# Nanobody edits against primosomal replication protein N

The starting design was a nanobody modelled against primosomal replication protein N from Gammaproteobacteria, with its CDR3 lying along the target's last strand. Every binding verdict here rests on scoring the interface of a predicted structure, so structures and outcomes are both computed, not measured.

Target: MNRLHLTGTLGKVPKLETSPSGIEHLQLVIEHRSMQPEAGMNRQSYVRIQVVLSGEGLQHWLEKLTVGCEVLAEGFLHRHEDSNGSPRLVLHAQHLELI

Starting nanobody: QVQLVESGGGSVQPGESLRLSCQASGRLSDFAILAWYRQAPGKQRELVARIFDFGSEEYGDSAWGRFTISRDNTRNTVYLQMTSLNVEDTAVYYCNGRIRRGGRIVELEDYWGRGTQVTVSS

Folding the sequences together gives this model.
């Protein structure tokens, strides 16, 4: 099983990139803060993660996805490498909701 | 039209408990998110608790550890169980429901109740 639900706010202006095949890739950064019970104690959880949503017809939604808006992303984690070869986790969103 | 009606507000003393109810006119299962918000005089409305249709719950800082959100789909009712109440919890409490509209980037349509007053005083 590789399924994640994450709520948070957009930390950066979204970017839309289109591959040569015509597939659009909407790139987001989600910032999340919560209190989580762990081992009988309360832990502050802070997450900042890159999120990508891929598909068609995404351009019209860019105006609604502003910095600070709250979203729910649902998808799976995948490991990417940056330009230096360093690994990072990216959330591949299958659904995105403005909440 | 979707309607949300709160009940169970009232006056209590510090340290007491109170349970709020919110009845929906439609099916509760149609909501992606059900939530309680509150607004004290002179303050902005703030999230108290919310529950997602996939079952996860989130709580505002002031409610964490003291309040519990739950739902009963057969009664079309969402609840807020409040314990260890203090004077800072005095506010109008609002039921909120959000319904999905759209495809993969989903906009949520908001529905609000009229609110129920909770007063905590010695």
């Amino acid at each position: 099983m590789n399924r994640l639900h994450l709520t948070g706010t957009l930390g950066k202006v979204p970017k839309l990139e289109t591959s040569p095949s015509g597939i659009e890739h909407l790139q987001l950064v989600i910032e999340h803060r919560s209190m989580q019970p762990e081992a009988g104690m309360n832990r502050q959880s802070y997450v900042r993660i890159q999120v990508v949503l891929s598909g068609e017809g995404l351009q019209h939604w860019l105006e609604k996805l502003t910095v600070g808006c709250e979203v729910l992303a649902e998808g799976f984690l995948h490991r990417h490498e940056d330009s230096n070869g360093s690994p990072r986790l990216v959330l591949h969103a299958q659904h995105l909701e403005l909440i | 039209q979707v309607q949300l009606v709160e009940s169970g507000g009232g006056s209590v003393q510090p340290g007491e408990s109170l349970r709020l109810s919110c009845q929906a006119s439609g099916r509760l299962s149609d909501f992606a998110i059900l939530a309680w918000y509150r607004q004290a005089p002179g303050k902005q409305r703030e999230l108290v608790a919310r529950i997602f249709d996939f079952g996860s719950e989130e709580y505002g800082d002031s409610a964490w550890g003291r309040f519990t959100i739950s739902r009963d789909n057969t009664r079309n009712t969402v609840y807020l169980q409040m314990t260890s109440l203090n004077v800072e919890d005095t506010a109008v409490y609002y039921c909120n429901g959000r319904i999905r509209r759209g495809g993969r980037i989903v906009e949520l349509e908001d529905y609000w109740g009229r609110g129920t007053q909770v007063t905590v005083s010695s």

Numbering runs sequentially along each chain, without an antibody scheme.

In CDR3, the binder's Arg104 and Val106 made backbone hydrogen bonds with the target's Leu96, and Val106 also with Leu98. Binder Ile105 lay against target Leu53, Trp61 and Leu96, while binder Arg100 and Glu107 formed salt bridges with target Glu97 and Lys64, respectively.

In CDR2, the binder's Phe52 and Phe54 covered the target's His5, Thr7 and Leu72, with binder Arg50 paired to target Glu70. The binder's Ile33 and Leu108 touched target Ile99, and its framework Trp64 met target Met35 and Asn42.

## Phe52 to Met and Glu107 to Asp

Changing binder Phe52 to Met and Glu107 to Asp gave a mutant inferior by the score. Phe52 had rested on target Thr7 and Leu72, and Glu107 had reached target Trp61 and Lys64. No reliable pose emerged, so the effects of losing the ring and shortening the acid could not be separated.

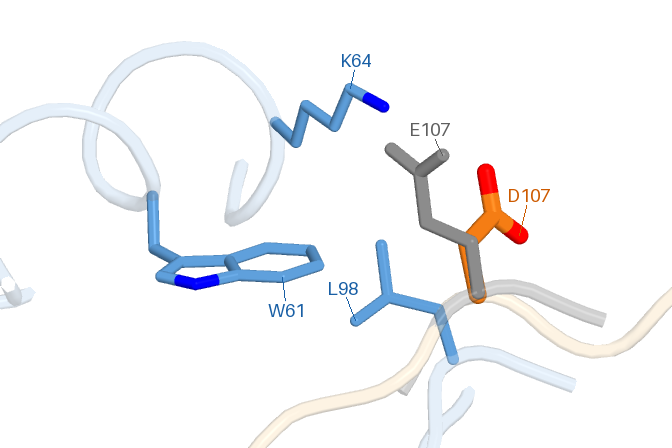
Glu107 to Asp near target Trp61, Lys64 and Leu98, with the old side chain gray, the new one orange and target residues blue. Only one of the repeated predictions is pictured each time, with dashes for its possible hydrogen bonds; a bond that most other predictions lack is treated as absent in the text.

## Gly103 to Arg and Leu108 to Met

With Gly103 to Arg and Leu108 to Met in CDR3, the binder was superior by the score, and both edits were carried forward. Position 103 had no persistent contact either way. Met108 kept leucine's contact with target Ile99 and added Glu97, perhaps because its unbranched chain could lie along the strand. Binder Trp64 also gained a hydrogen bond to the backbone of target Met35.

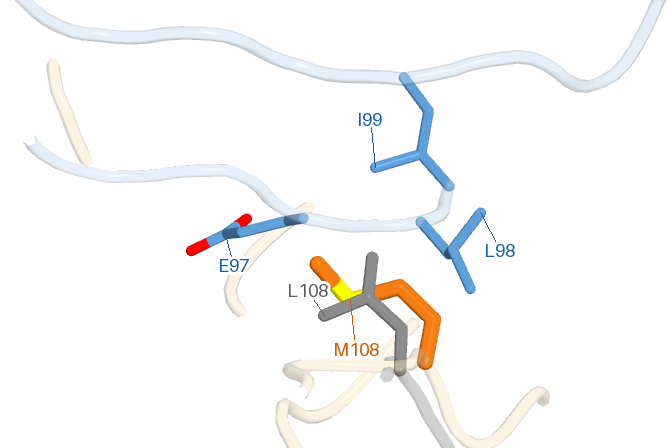
Leu108 to Met beside target Glu97, Leu98 and Ile99.

## Val106 to Ser and Glu107 to Arg

Val106 to Ser with Glu107 to Arg proved superior by the score and became the running best. Binder Ser106 hydrogen-bonded to target Glu97, which valine had only leaned on, and paired with the backbones of both Leu96 and Leu98. Arg107 gave up the salt bridge to target Lys64 but stayed against Leu98. Binder Arg104 and Met108 picked up backbone bonds to the same strand, suggesting that fuller pairing outweighed the lost bridge.

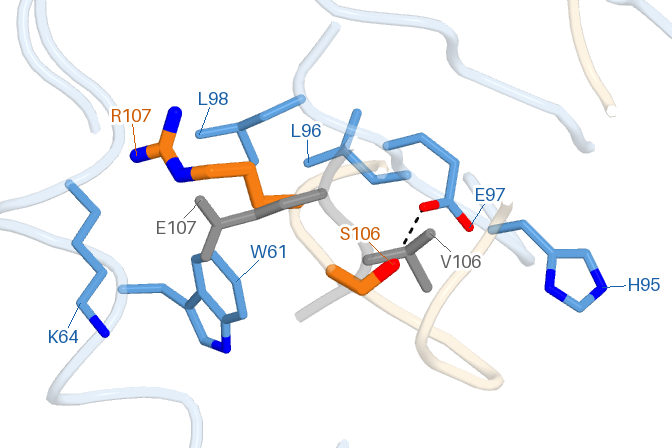
Val106 to Ser and Glu107 to Arg among target Trp61, Lys64 and His95 through Leu98.

## Glu58 to Gln and Gly102 to Asn

The mutant carrying Glu58 to Gln and Gly102 to Asn was inferior by the score. In CDR2, Glu58 had hydrogen-bonded to target Thr7, whereas the neutral Gln58 only grazed Thr7 and Arg33. Position 102 made no lasting contact before or after. The binder shifted, and its Arg104 lost bonds to target Ser54 and Leu96, which new contacts elsewhere apparently did not repay.

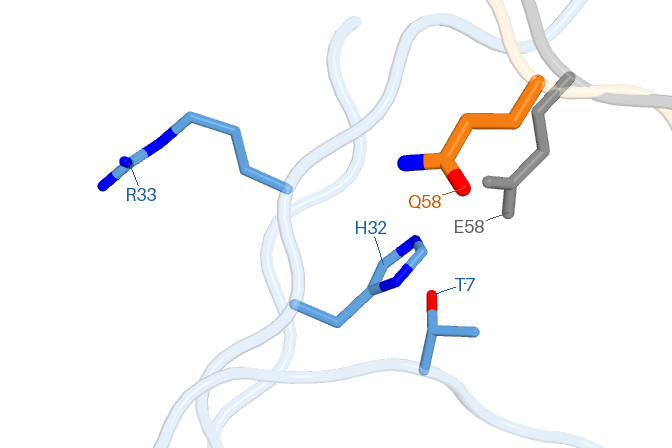
Glu58 to Gln near target Thr7, His32 and Arg33.

## Arg104 to Leu and Ile105 to Leu

Arg104 to Leu and Ile105 to Leu made the binder superior by the score, and both were kept. Leu104 traded a hydrogen bond to the backbone of target Ser54 for contact with Leu53, retaining its backbone bond to Leu96. Ile105 had touched target Trp61 and Leu96; Leu105 reached Leu53 and Leu58 as well. The two leucines probably covered this hydrophobic patch more fully, although binder Phe52 slipped off target Leu72 and Met108 off Ile99.

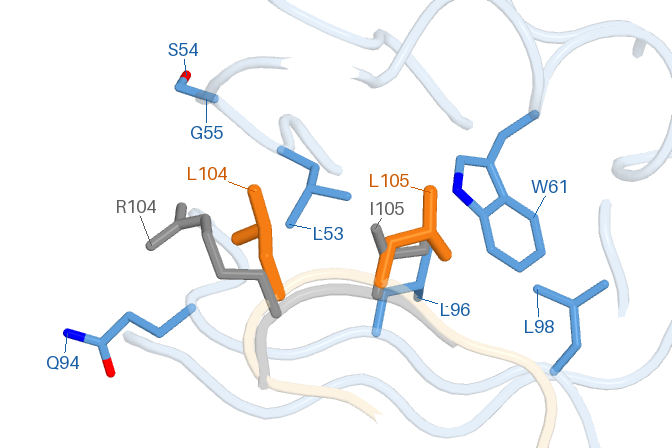
Arg104 to Leu and Ile105 to Leu around target Leu53, Ser54, Trp61 and Leu96.

## Leu104 to Gly and Ser106 to Leu

Leu104 to Gly with Ser106 to Leu was far inferior to the running best by the score. Binder Gly104 lost its hold on target Leu53 and Leu96. Leu106 touched target Trp61, without serine's bonds to Leu96, Glu97 and Leu98, and binder Met108 also lost its backbone bond. The strand pairing had come apart, a likely cause of the drop.

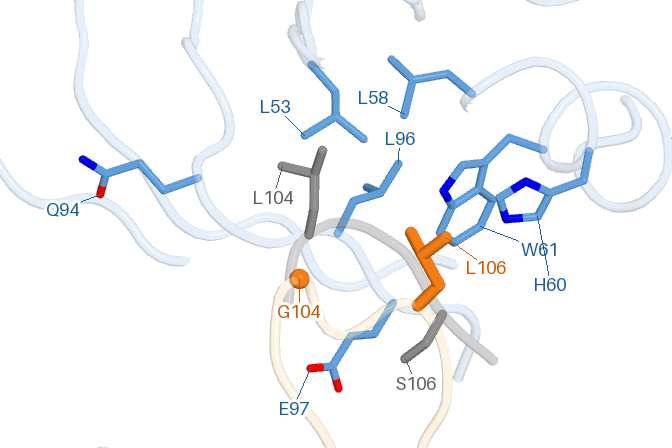
Leu104 to Gly and Ser106 to Leu near target Leu53, Trp61, Leu96 and Glu97.

## Ser106 to Met and Arg107 to Val

By the score, Ser106 to Met plus Arg107 to Val was far inferior. Binder Met106 kept the backbone bonds but exchanged the hydrogen bond to target Glu97 for contacts with Trp61, Leu65 and Leu96. Val107 met target Trp61 instead of Leu98. Binder Leu104 lost its contacts and Leu105 left target Leu58, so the added hydrophobic groups may have displaced their neighbours.

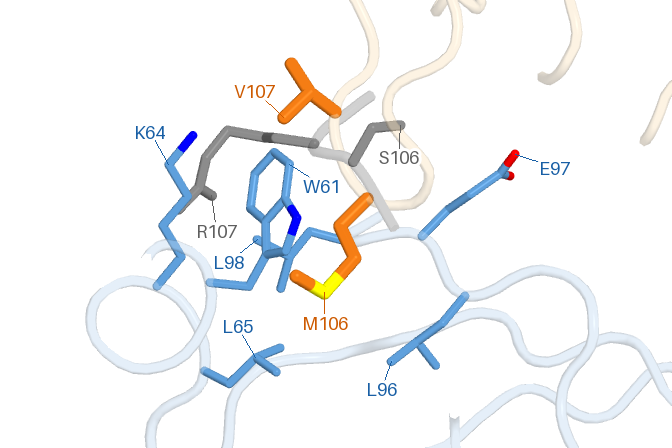
Ser106 to Met and Arg107 to Val among target Trp61, Leu65, Leu96, Glu97 and Leu98.

## Phe52 to Ser and Phe54 to Thr

Editing binder Phe52 to Ser and Phe54 to Thr left the mutant far inferior by the score. The rings had covered target Thr7, His5 and Leu72, and the mutant could not be placed with confidence. Two small polar side chains plausibly left too little surface to cover this face.

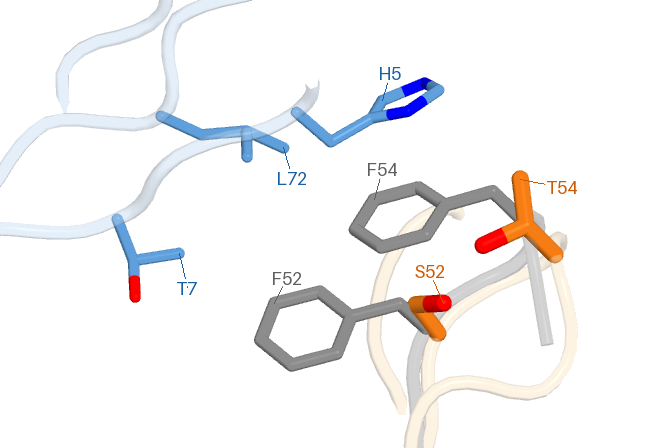
Phe52 to Ser and Phe54 to Thr, laid onto the earlier design's pose by target His5, Thr7 and Leu72.

## Phe54 to Tyr and Leu104 to Tyr

Phe54 to Tyr together with Leu104 to Tyr came out far inferior by the score. Binder Tyr54 still lay on target His5 and Leu72. Tyr104 kept leucine's contacts, adding target Gly55 and a hydrogen bond to the backbone of Glu56. The contacts did not explain the loss.

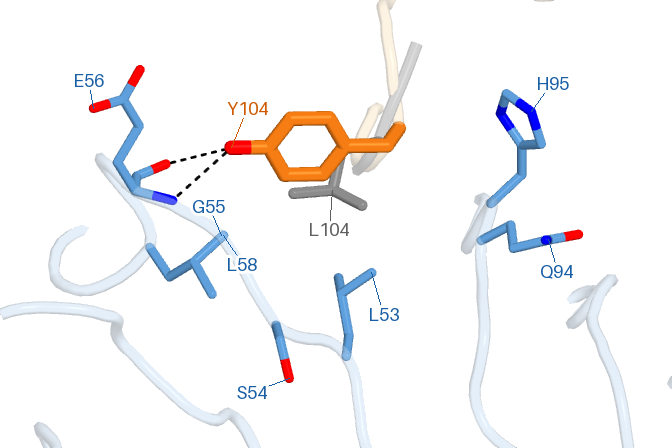
Leu104 to Tyr beside target Leu53, Gly55 and Glu56.

## Arg103 to Tyr and Leu105 to Thr

A far inferior score followed Arg103 to Tyr and Leu105 to Thr. In the running best, binder Arg103 made a backbone hydrogen bond to target His95, and Leu105 sat among target Leu53, Leu58, Trp61 and Leu96. No trustworthy pose remained. Short, polar threonine would suit that patch poorly, though the tyrosine may have contributed.

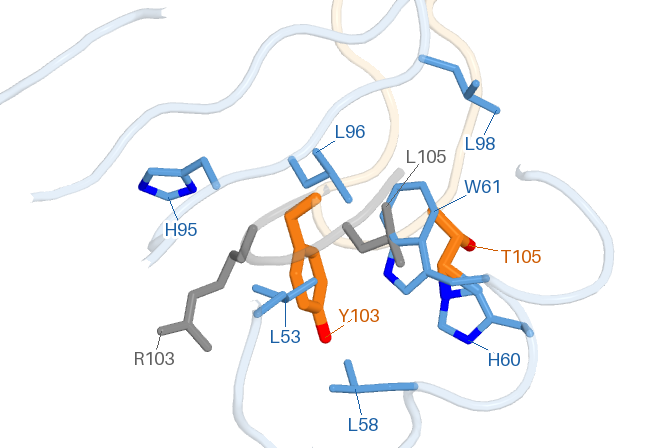
Arg103 to Tyr and Leu105 to Thr near target Leu53, Leu58, Trp61, His95 and Leu96.

## Leu105 to Ile and Arg107 to Thr

Returning binder Leu105 to Ile while changing Arg107 to Thr was far inferior by the score. Ile105 no longer reached target Leu58, Thr107 touched Trp61 instead of Leu98, and binder Met108 lost its backbone bond to Leu98. Isoleucine had served in earlier running bests, including one with Arg107, so the size of the drop may owe something to the threonine.

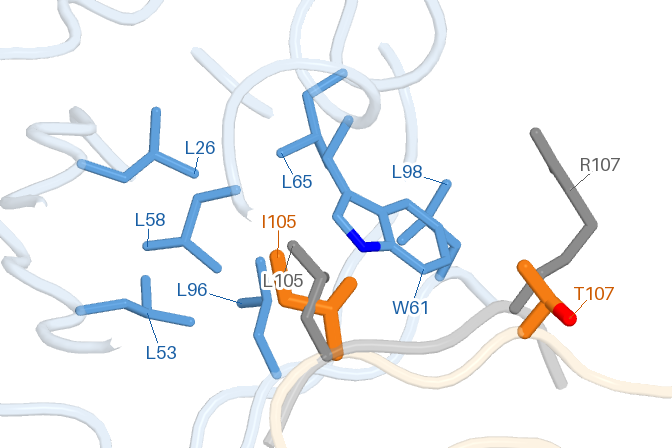
Leu105 to Ile and Arg107 to Thr among target Leu53, Leu58, Trp61, Leu96 and Leu98.

## Ile33 to Phe and Gly102 to Leu

The score rated Ile33 to Phe with Gly102 to Leu far inferior. Binder Ile33, in CDR1, had rested on target Ile99, and Gly102 had only brushed Glu97. Both edits added bulk, but with no dependable pose, crowding remained a guess.

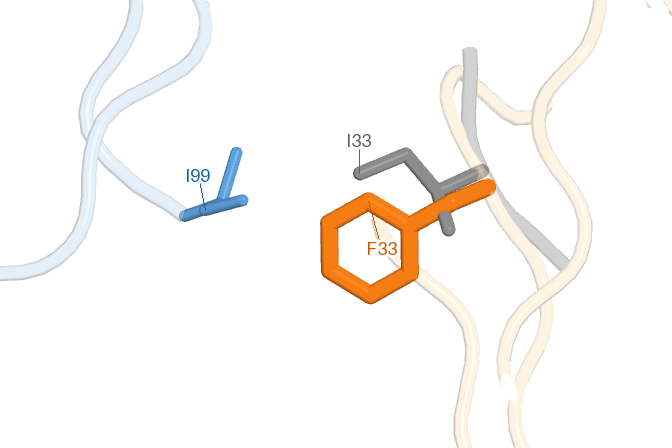
Ile33 to Phe next to target Ile99.

## Phe54 to Gln and Gly102 to Lys

Phe54 to Gln with Gly102 to Lys was about level by the score, and the running best stood. Binder Gln54 lost the contacts with target His5 and Leu72, and Glu58 its bond to Thr7. Meanwhile, binder Lys102 and Arg101 made backbone hydrogen bonds to target Glu97, and Leu104 reached Leu58. Gains in CDR3 may have offset losses in CDR2.

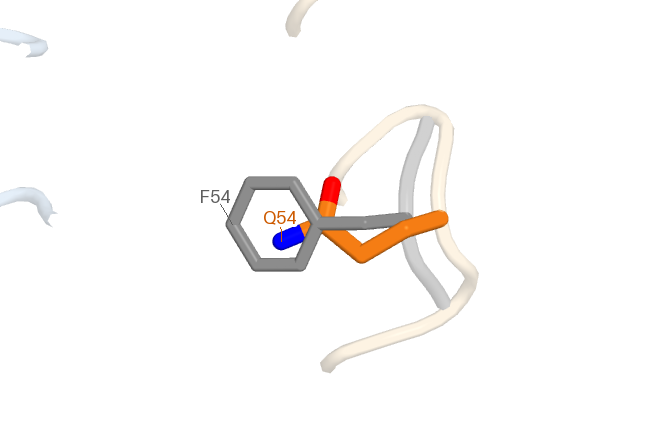
Phe54 to Gln, with the old binder laid onto the new pose and no target residue near enough to draw.

## Phe54 to Leu and Arg98 to Gln

Combining Phe54 to Leu with Arg98 to Gln yielded a far inferior score. Binder Phe54 had covered target His5 and Leu72, and Arg98 in CDR3 had lain against Ile99. The mutant's placement was uncertain. Since the Gln54 mutant had held level, losing the ring was not a sufficient explanation.

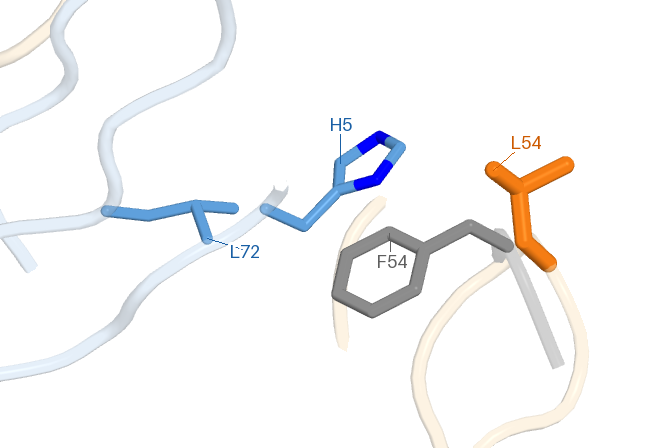
Phe54 to Leu, laid onto the earlier design's pose by target His5 and Leu72.

## Phe54 to Trp and Arg107 to Tyr

With Phe54 to Trp and Arg107 to Tyr, the binder was far inferior by the score. The edits put a larger ring where the binder had met target His5 and Leu72, and a rigid one where it had met Leu98. No convincing pose showed whether either fitted.

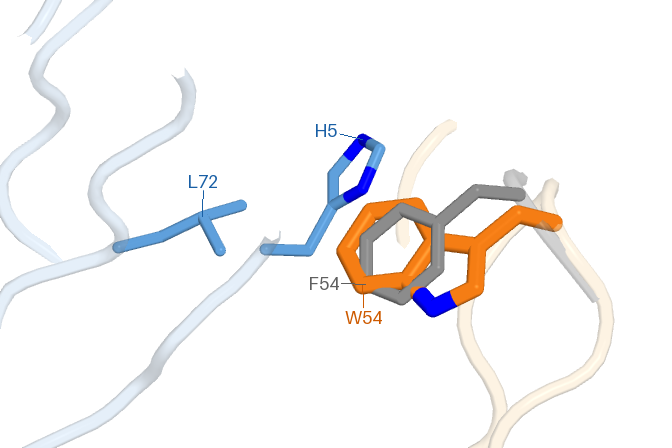
Phe54 to Trp beside target His5 and Leu72.

## Arg50 to Tyr and Arg107 to His

Arg50 to Tyr and Arg107 to His produced a mutant far inferior by the score. Tyrosine could not replace the salt bridge from binder Arg50 to target Glu70, and histidine lacked the long chain that Arg107 had laid on target Leu98. Without a reliable pose, either loss might have been responsible.

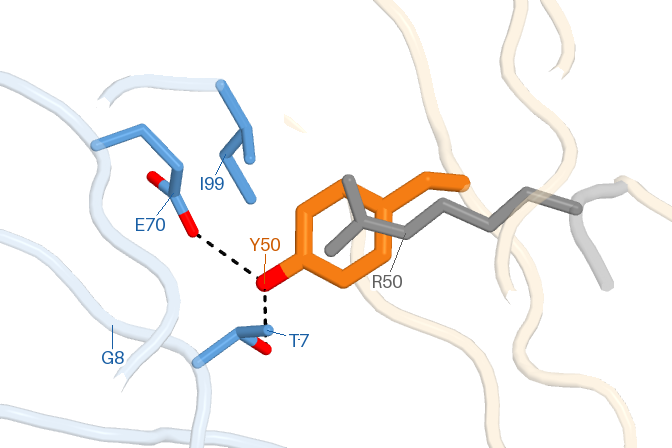
Arg50 to Tyr near target Thr7, Glu70 and Ile99.

## The final design and the target's preferences

The overall best carried Gly103 to Arg, Arg104 to Leu, Ile105 to Leu, Val106 to Ser, Glu107 to Arg and Leu108 to Met. It was far superior to the start by the score, with a moderately confident predicted interface.

Final nanobody: QVQLVESGGGSVQPGESLRLSCQASGRLSDFAILAWYRQAPGKQRELVARIFDFGSEEYGDSAWGRFTISRDNTRNTVYLQMTSLNVEDTAVYYCNGRIRRGRLLSRMEDYWGRGTQVTVSS

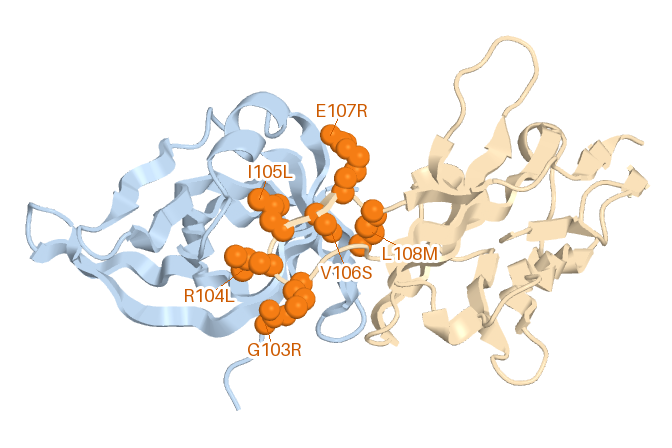
The whole final complex, with the target pale blue, the binder pale orange and side chains that differ from the start as orange spheres.

Every edit came paired with another, so preferences at single positions are inferences. The predictions favor a CDR3 whose residues 104, 106 and 108 pair with the backbone of target Leu96 and Leu98. They favor leucines at binder 104 and 105 against the patch of target Leu53, Leu58, Trp61 and Leu96, and a small hydrogen-bonding serine at 106 for target Glu97. Long, flexible side chains suited the next two positions, with Arg107 on target Leu98 and Met108 on Glu97.

Outside CDR3, the predictions favor keeping binder Arg50 opposite target Glu70, Ile33 on Ile99, and Phe52 and Glu58 at Thr7. Phe54 suited target His5 and Leu72, though it was dispensable in one combination. They disfavor the combinations that put glycine or tyrosine at binder 104, threonine at 105, large hydrophobic residues at 106, or short or aromatic residues at 107, and those that stripped both rings from CDR2 or loosened the strand pairing.